# Side-chain changes in a nanobody against SecB

A phenylalanine on a strand of SecB, a preprotein translocase subunit from the Terrabacteria group, meets two loops of this nanobody: CDR1 pairs with its backbone while CDR3 rests against it. All structures and outcomes here are computed rather than measured, with each outcome reflecting how a prediction rates the mutant's interface.

Target sequence: MDKSKQPGIRFDGIILAEENFWRDYSIPKDSKIDLHFSAENHIEGKKATVEVTSYLRLIYEEKEVLKLESKFVGFFSEIEGQENMNIEDYIKNNSVALIFPYIREHIHMITAKSGIKPIMLPPINLRAMLNTEKDKPVVK

Starting nanobody: QLQLVESGGGLVQAGGSMRLSCAASRNLDFMFMGWHRQAPGKQRELVAKILEDLTEYADSVKGRFTISRDNTKNTVYLQMNSLKVEDTAVYYCAAWSIYSMIRYWGQGTQVTVSS

Numbering runs sequentially along each chain, without an antibody scheme. That phenylalanine, target Phe37, lies in a strand spanning Lys32 to Ala39, beside a hydrophobic surface that includes target Val96, Phe100, Leu126 and Met129. Each mutant is compared with the reference, the best design so far, initially the starting nanobody.

1. With p.Leu54Met/p.Ser100Lys, predicted affinity is far lower. In the reference, CDR2 Leu54 touches target Leu126, Arg127 and Leu130, while CDR3 Ser100 hydrogen-bonds to the backbone of target Ile33 and Leu35. The mutant cannot be placed reliably, so crowding by the long lysine is only a possibility.

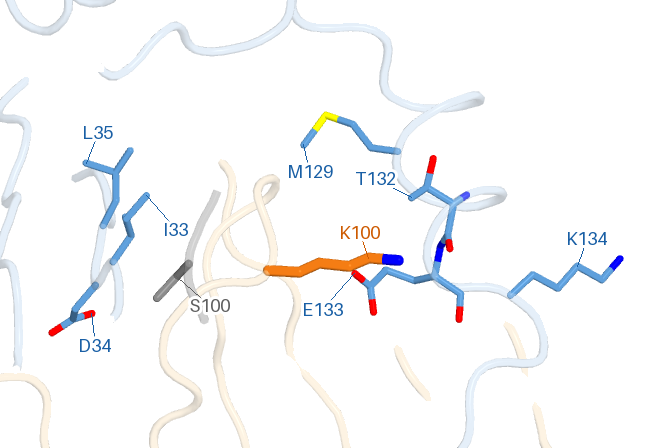
Mutant p.Ser100Lys overlaid on the earlier pose near target Ile33, Asp34 and Leu35, with the old side chain gray, the new orange and target residues blue. Here and below, any dashes link polar atoms that lie close in one sampled model; the text follows the consensus of the predictions, so the two can differ.

2. The CDR1 pair p.Leu28Tyr/p.Phe30Leu greatly improves the modelled interface and becomes the reference. Binder Leu28 only grazes the strand, whereas Tyr28 lies against target His36, Phe37 and Tyr55. Binder position 30 trades target Val96, Ile124 and Leu126 for Phe37. Fuller coverage of the strand may explain the gain, though neither change is tested alone.

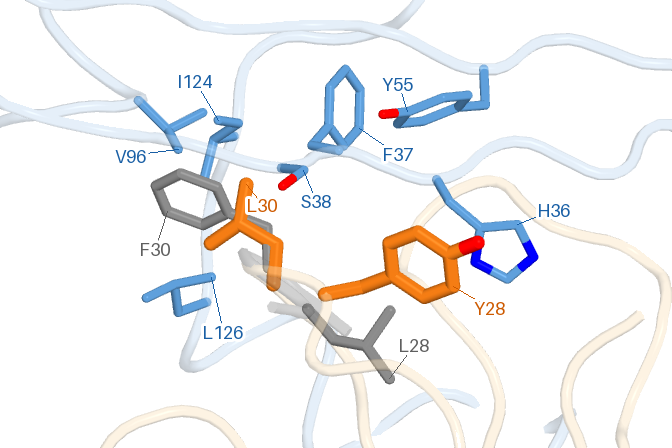
Changes p.Leu28Tyr/p.Phe30Leu with target His36, Phe37, Tyr55 and Val96.

3. Mutant p.Leu54Asp/p.Ile102Leu underperforms badly in silico. Binder position 54 leaves target Leu126 and Arg127 for Leu130, while CDR3 position 102 keeps target Lys32 and swaps Asp34 for Ile59. A carboxylate beside leucines is plausibly costly, but either change could be responsible.

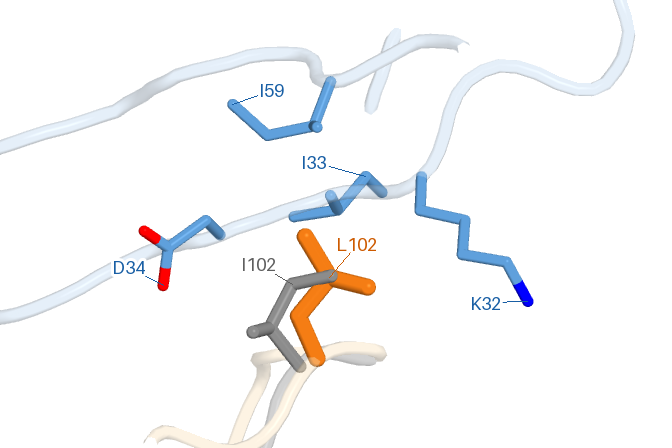
Change p.Ile102Leu with target Lys32, Asp34 and Ile59.

4. In CDR1, p.Asp29Val is expected to help and is carried forward. Valine preserves the backbone pairing with target Phe37, gives up a hydrogen bond to the Ala39 backbone, and adds packing against target Phe37 and Val96. A nonpolar, beta-branched residue probably suits both the strand geometry and these hydrophobic neighbours.

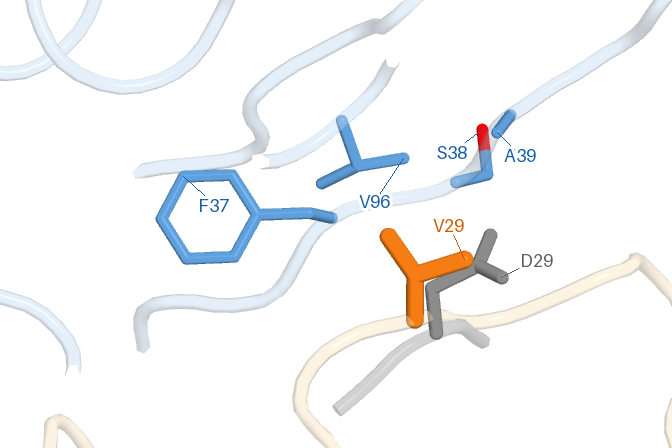
Change p.Asp29Val with target Phe37, Ala39 and Val96.

5. Predicted affinity is lower with p.Ser100Asn. The binder's serine hydrogen-bonds to the backbone of target Leu35, but asparagine finds no lasting contact. Polarity alone seems insufficient: a small hydroxyl may fit against the strand where a larger amide cannot.

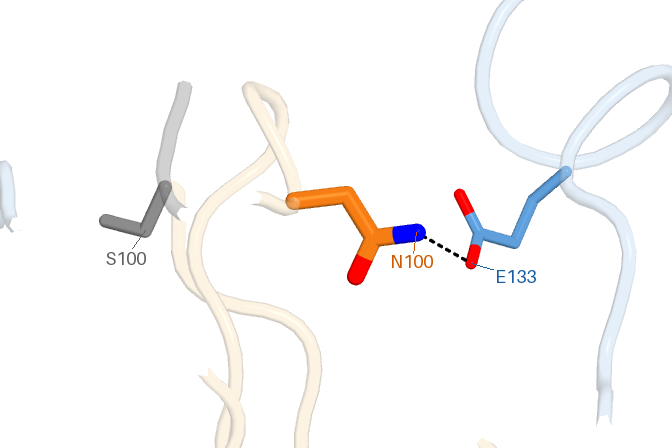
Change p.Ser100Asn near target Glu133, with the old binder overlaid on the new pose.

6. The modelled interface deteriorates sharply with p.Tyr28Asn/p.Ser100His. Binder Asn28 loses the tyrosine's packing against target His36 and Ser38. Binder His100 still bonds to the target Leu35 backbone, but its neighbour Met101 no longer pairs with target Ile33. Both loops may therefore contribute to the loss.

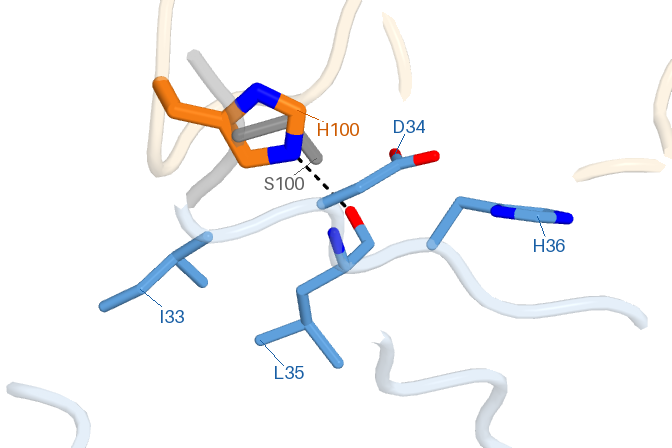
Change p.Ser100His with target Ile33, Asp34, Leu35 and His36.

7. Mutant p.Glu52Ser/p.Met101Asp outperforms the reference in silico and replaces it. CDR2 position 52 largely withdraws from target Leu126. CDR3 Asp101 retains the backbone pairing with target Ile33, adding packing and another hydrogen bond there, and binder Ser100 also bonds to that backbone. Nearby target Lys32 may welcome the negative charge, although the two changes cannot be credited separately.

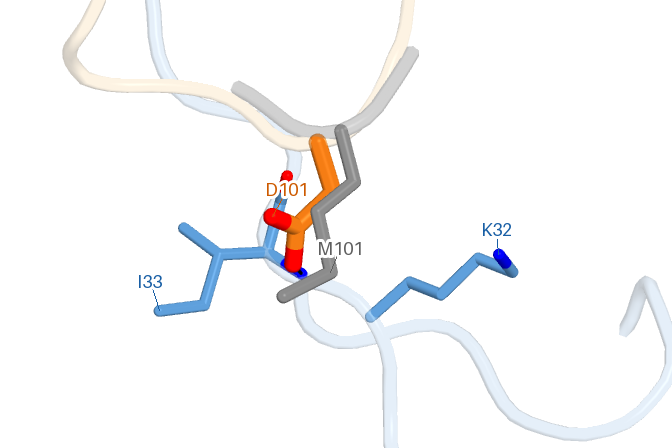
Change p.Met101Asp with target Lys32 and Ile33.

8. On its own, p.Tyr28Phe is expected to hurt. The binder's ring still meets target His36 but no longer packs against Ser38. Since only the hydroxyl is removed, its extra reach or polarity seems useful along this part of the strand.

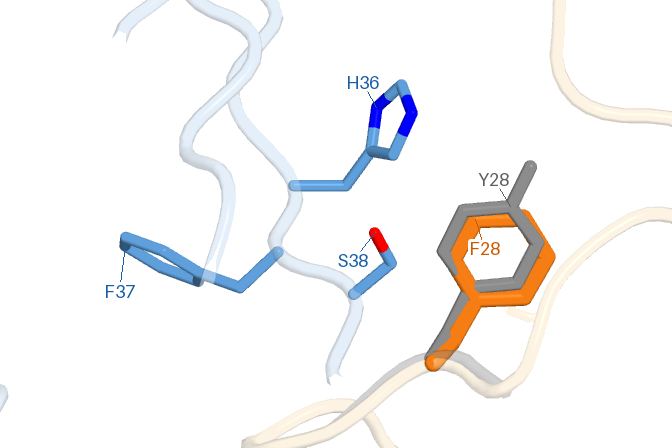
Change p.Tyr28Phe with target His36, Phe37 and Ser38.

9. With p.Asn27His/p.Arg103Lys, predicted affinity is essentially unchanged, and the reference stays. CDR1 position 27 keeps its backbone pairing with target Ala39, exchanging a second hydrogen bond for packing. CDR3 Lys103 forms a salt bridge with target Asp135 where arginine has no stable partner, without a net benefit for the pair.

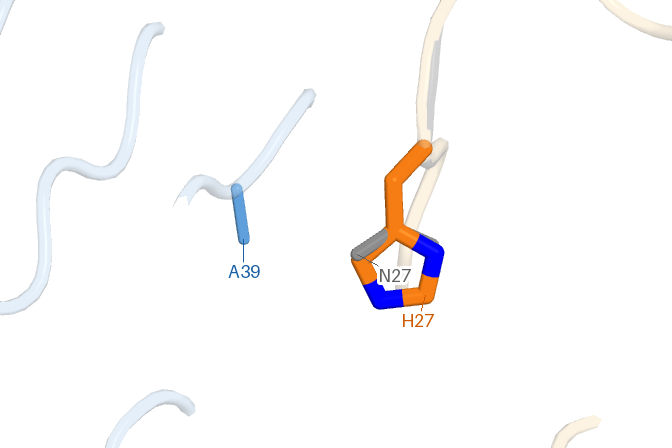
Change p.Asn27His with target Ala39.

10. The pair p.Thr55Val/p.Asp101Tyr underperforms in silico. CDR2 position 55 has little contact in either form. Binder Tyr101 maintains backbone pairing with target Ile33 but loses aspartate's additional bond and packing there, and binder Ser100 loses its bond to the same residue. This points toward position 101 without isolating it.

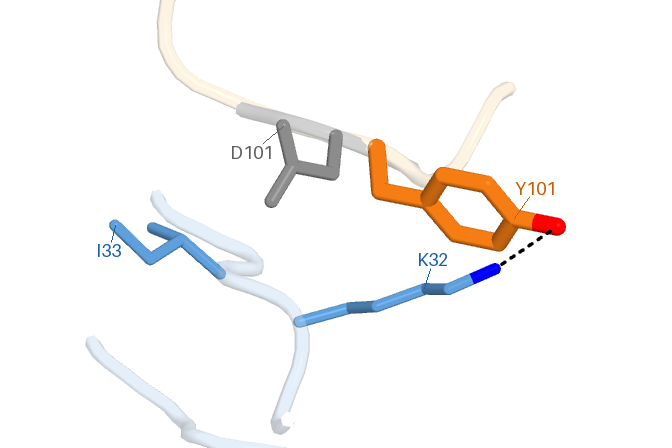
Change p.Asp101Tyr with target Lys32 and Ile33.

11. The modelled interface holds level with p.Tyr99Phe, which is not retained. Either CDR3 ring nestles among target Leu35, Phe37, Leu121 and Pro122. Phenylalanine loses the hydrogen bond to the target Pro122 backbone and trades target Phe100 for Met129. Here the hydroxyl appears dispensable, perhaps because contacts gained elsewhere compensate.

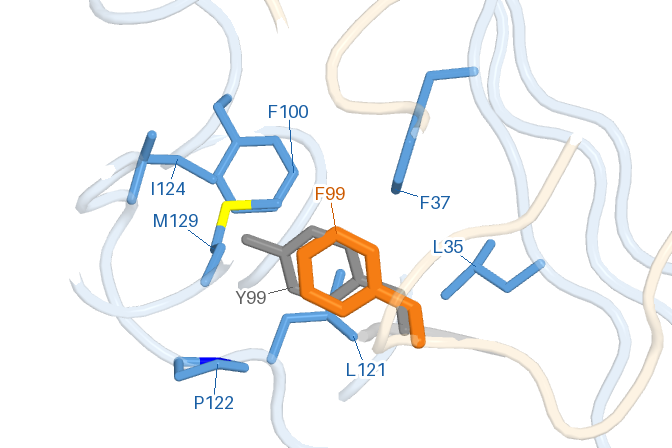
Change p.Tyr99Phe with target Leu35, Phe37, Phe100 and Pro122.

12. Little effect is expected from p.Leu54Ile, so leucine stays. Both isomers reach from CDR2 to target Leu126 and Leu130, suggesting that this helical surface accepts a hydrophobic partner with either branching pattern.

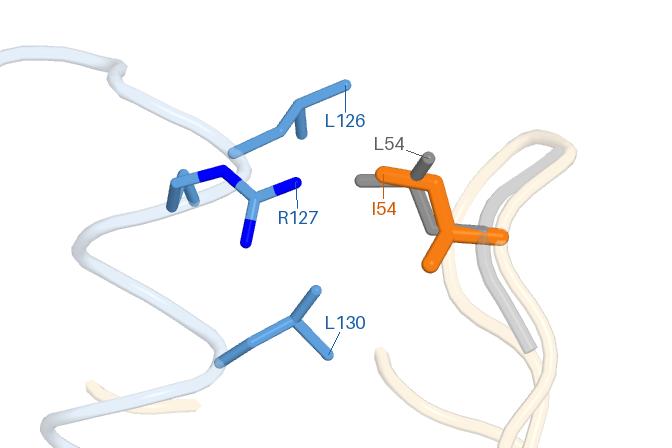
Change p.Leu54Ile with target Leu126, Arg127 and Leu130.

13. Mutant p.Glu56Ala/p.Ser97Thr roughly matches the reference in silico and is set aside. Both original residues only brush the target. CDR2 Ala56 now leans on target Leu130, while CDR3 Thr97 touches target His36 and bonds to the Leu35 backbone. Binder Tyr99 and Ser100 each lose a hydrogen bond, possibly cancelling those gains.

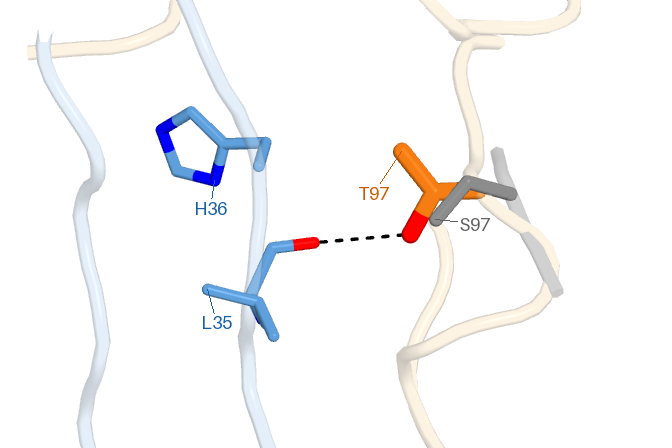
Change p.Ser97Thr with target Leu35 and His36.

14. Alone, p.Glu56Ala leaves predicted affinity about the same and is not kept. Glutamate and alanine both merely skim target Leu130, consistent with a peripheral position whose charge contributes little.

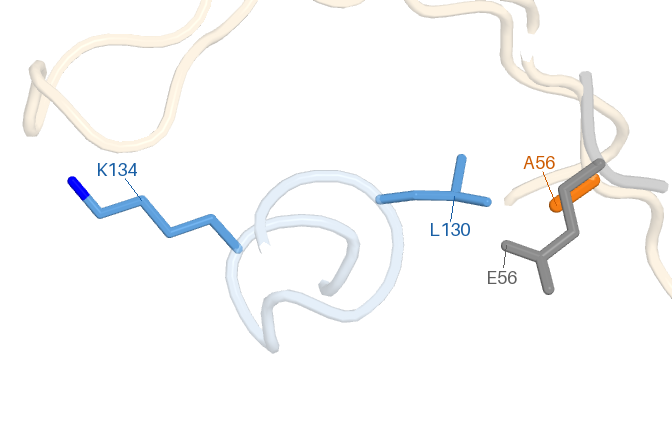
Change p.Glu56Ala with target Leu130 and Lys134.

15. Together, p.Ser100Arg/p.Arg103Leu are expected to hurt severely. Binder Arg100 forfeits serine's bonds to target Ile33 and Leu35, and binder Asp101 loses its backbone pairing. Binder Leu103 gains a contact with target Pro137. Bulk at position 100 probably disturbs the fit to the strand, in keeping with the other replacements there.

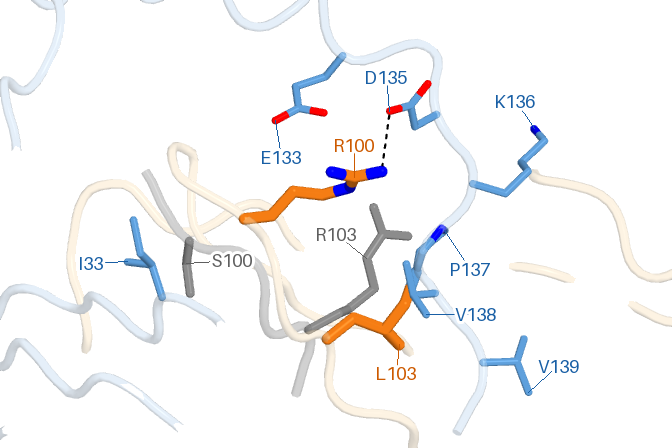
Changes p.Ser100Arg/p.Arg103Leu with target Ile33, Glu133, Asp135 and Pro137.

16. With p.Arg26Phe, predicted affinity is much lower. CDR1 Arg26 lies against target Ser38 and Tyr55 and hydrogen-bonds to the latter, whereas phenylalanine scarcely reaches Ser38. Binder Leu2 also loses target His36. A rigid ring apparently cannot replace arginine's flexible reach and polar tip.

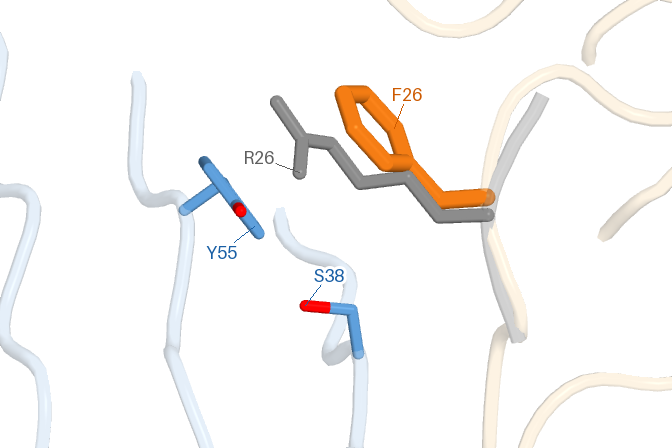
Change p.Arg26Phe with target Ser38 and Tyr55.

The best design overall is mutant 7, carrying p.Leu28Tyr/p.Asp29Val/p.Phe30Leu/p.Glu52Ser/p.Met101Asp. Its interface is confidently modelled, and its predicted affinity is far higher than that of the start.

Final nanobody: QLQLVESGGGLVQAGGSMRLSCAASRNYVLMFMGWHRQAPGKQRELVAKILSDLTEYADSVKGRFTISRDNTKNTVYLQMNSLKVEDTAVYYCAAWSIYSDIRYWGQGTQVTVSS

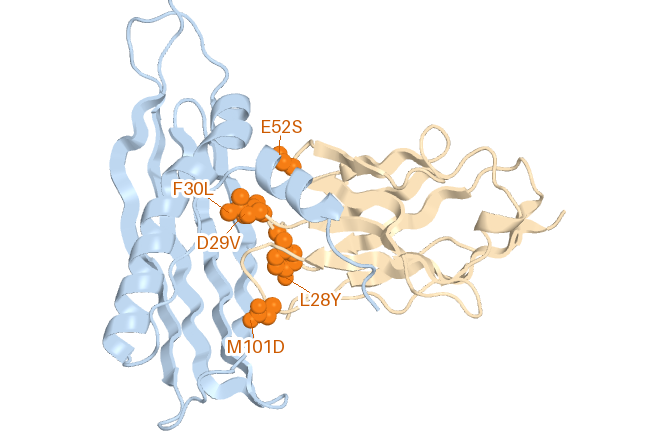
The final complex, with the target pale blue, the binder pale orange and side chains differing from the start as orange spheres.

The predictions favor a binder that follows the target's Lys32 to Ala39 strand with two loops while covering the adjacent hydrophobic surface. In CDR1, they favor a long hydrogen-bond donor such as arginine at 26, tyrosine with its hydroxyl at 28, and nonpolar valine at 29. Leucine at 30, tested only in a pair, ends up against target Phe37, Val96, Phe100 and Ile124. In CDR3, they favor an aromatic ring at 99, small serine at 100 and, on evidence from paired changes, aspartate at 101. In CDR2, leucine or isoleucine at 54 suits the target helix, while binder positions 27, 56, 97 and 103 show some latitude.

The same predictions argue against larger residues at binder position 100, phenylalanine at 26 or 28, and aspartate at 29 or, less certainly, 54. They favor preserving the hydrogen bonds to the strand's backbone over adding contacts at the periphery.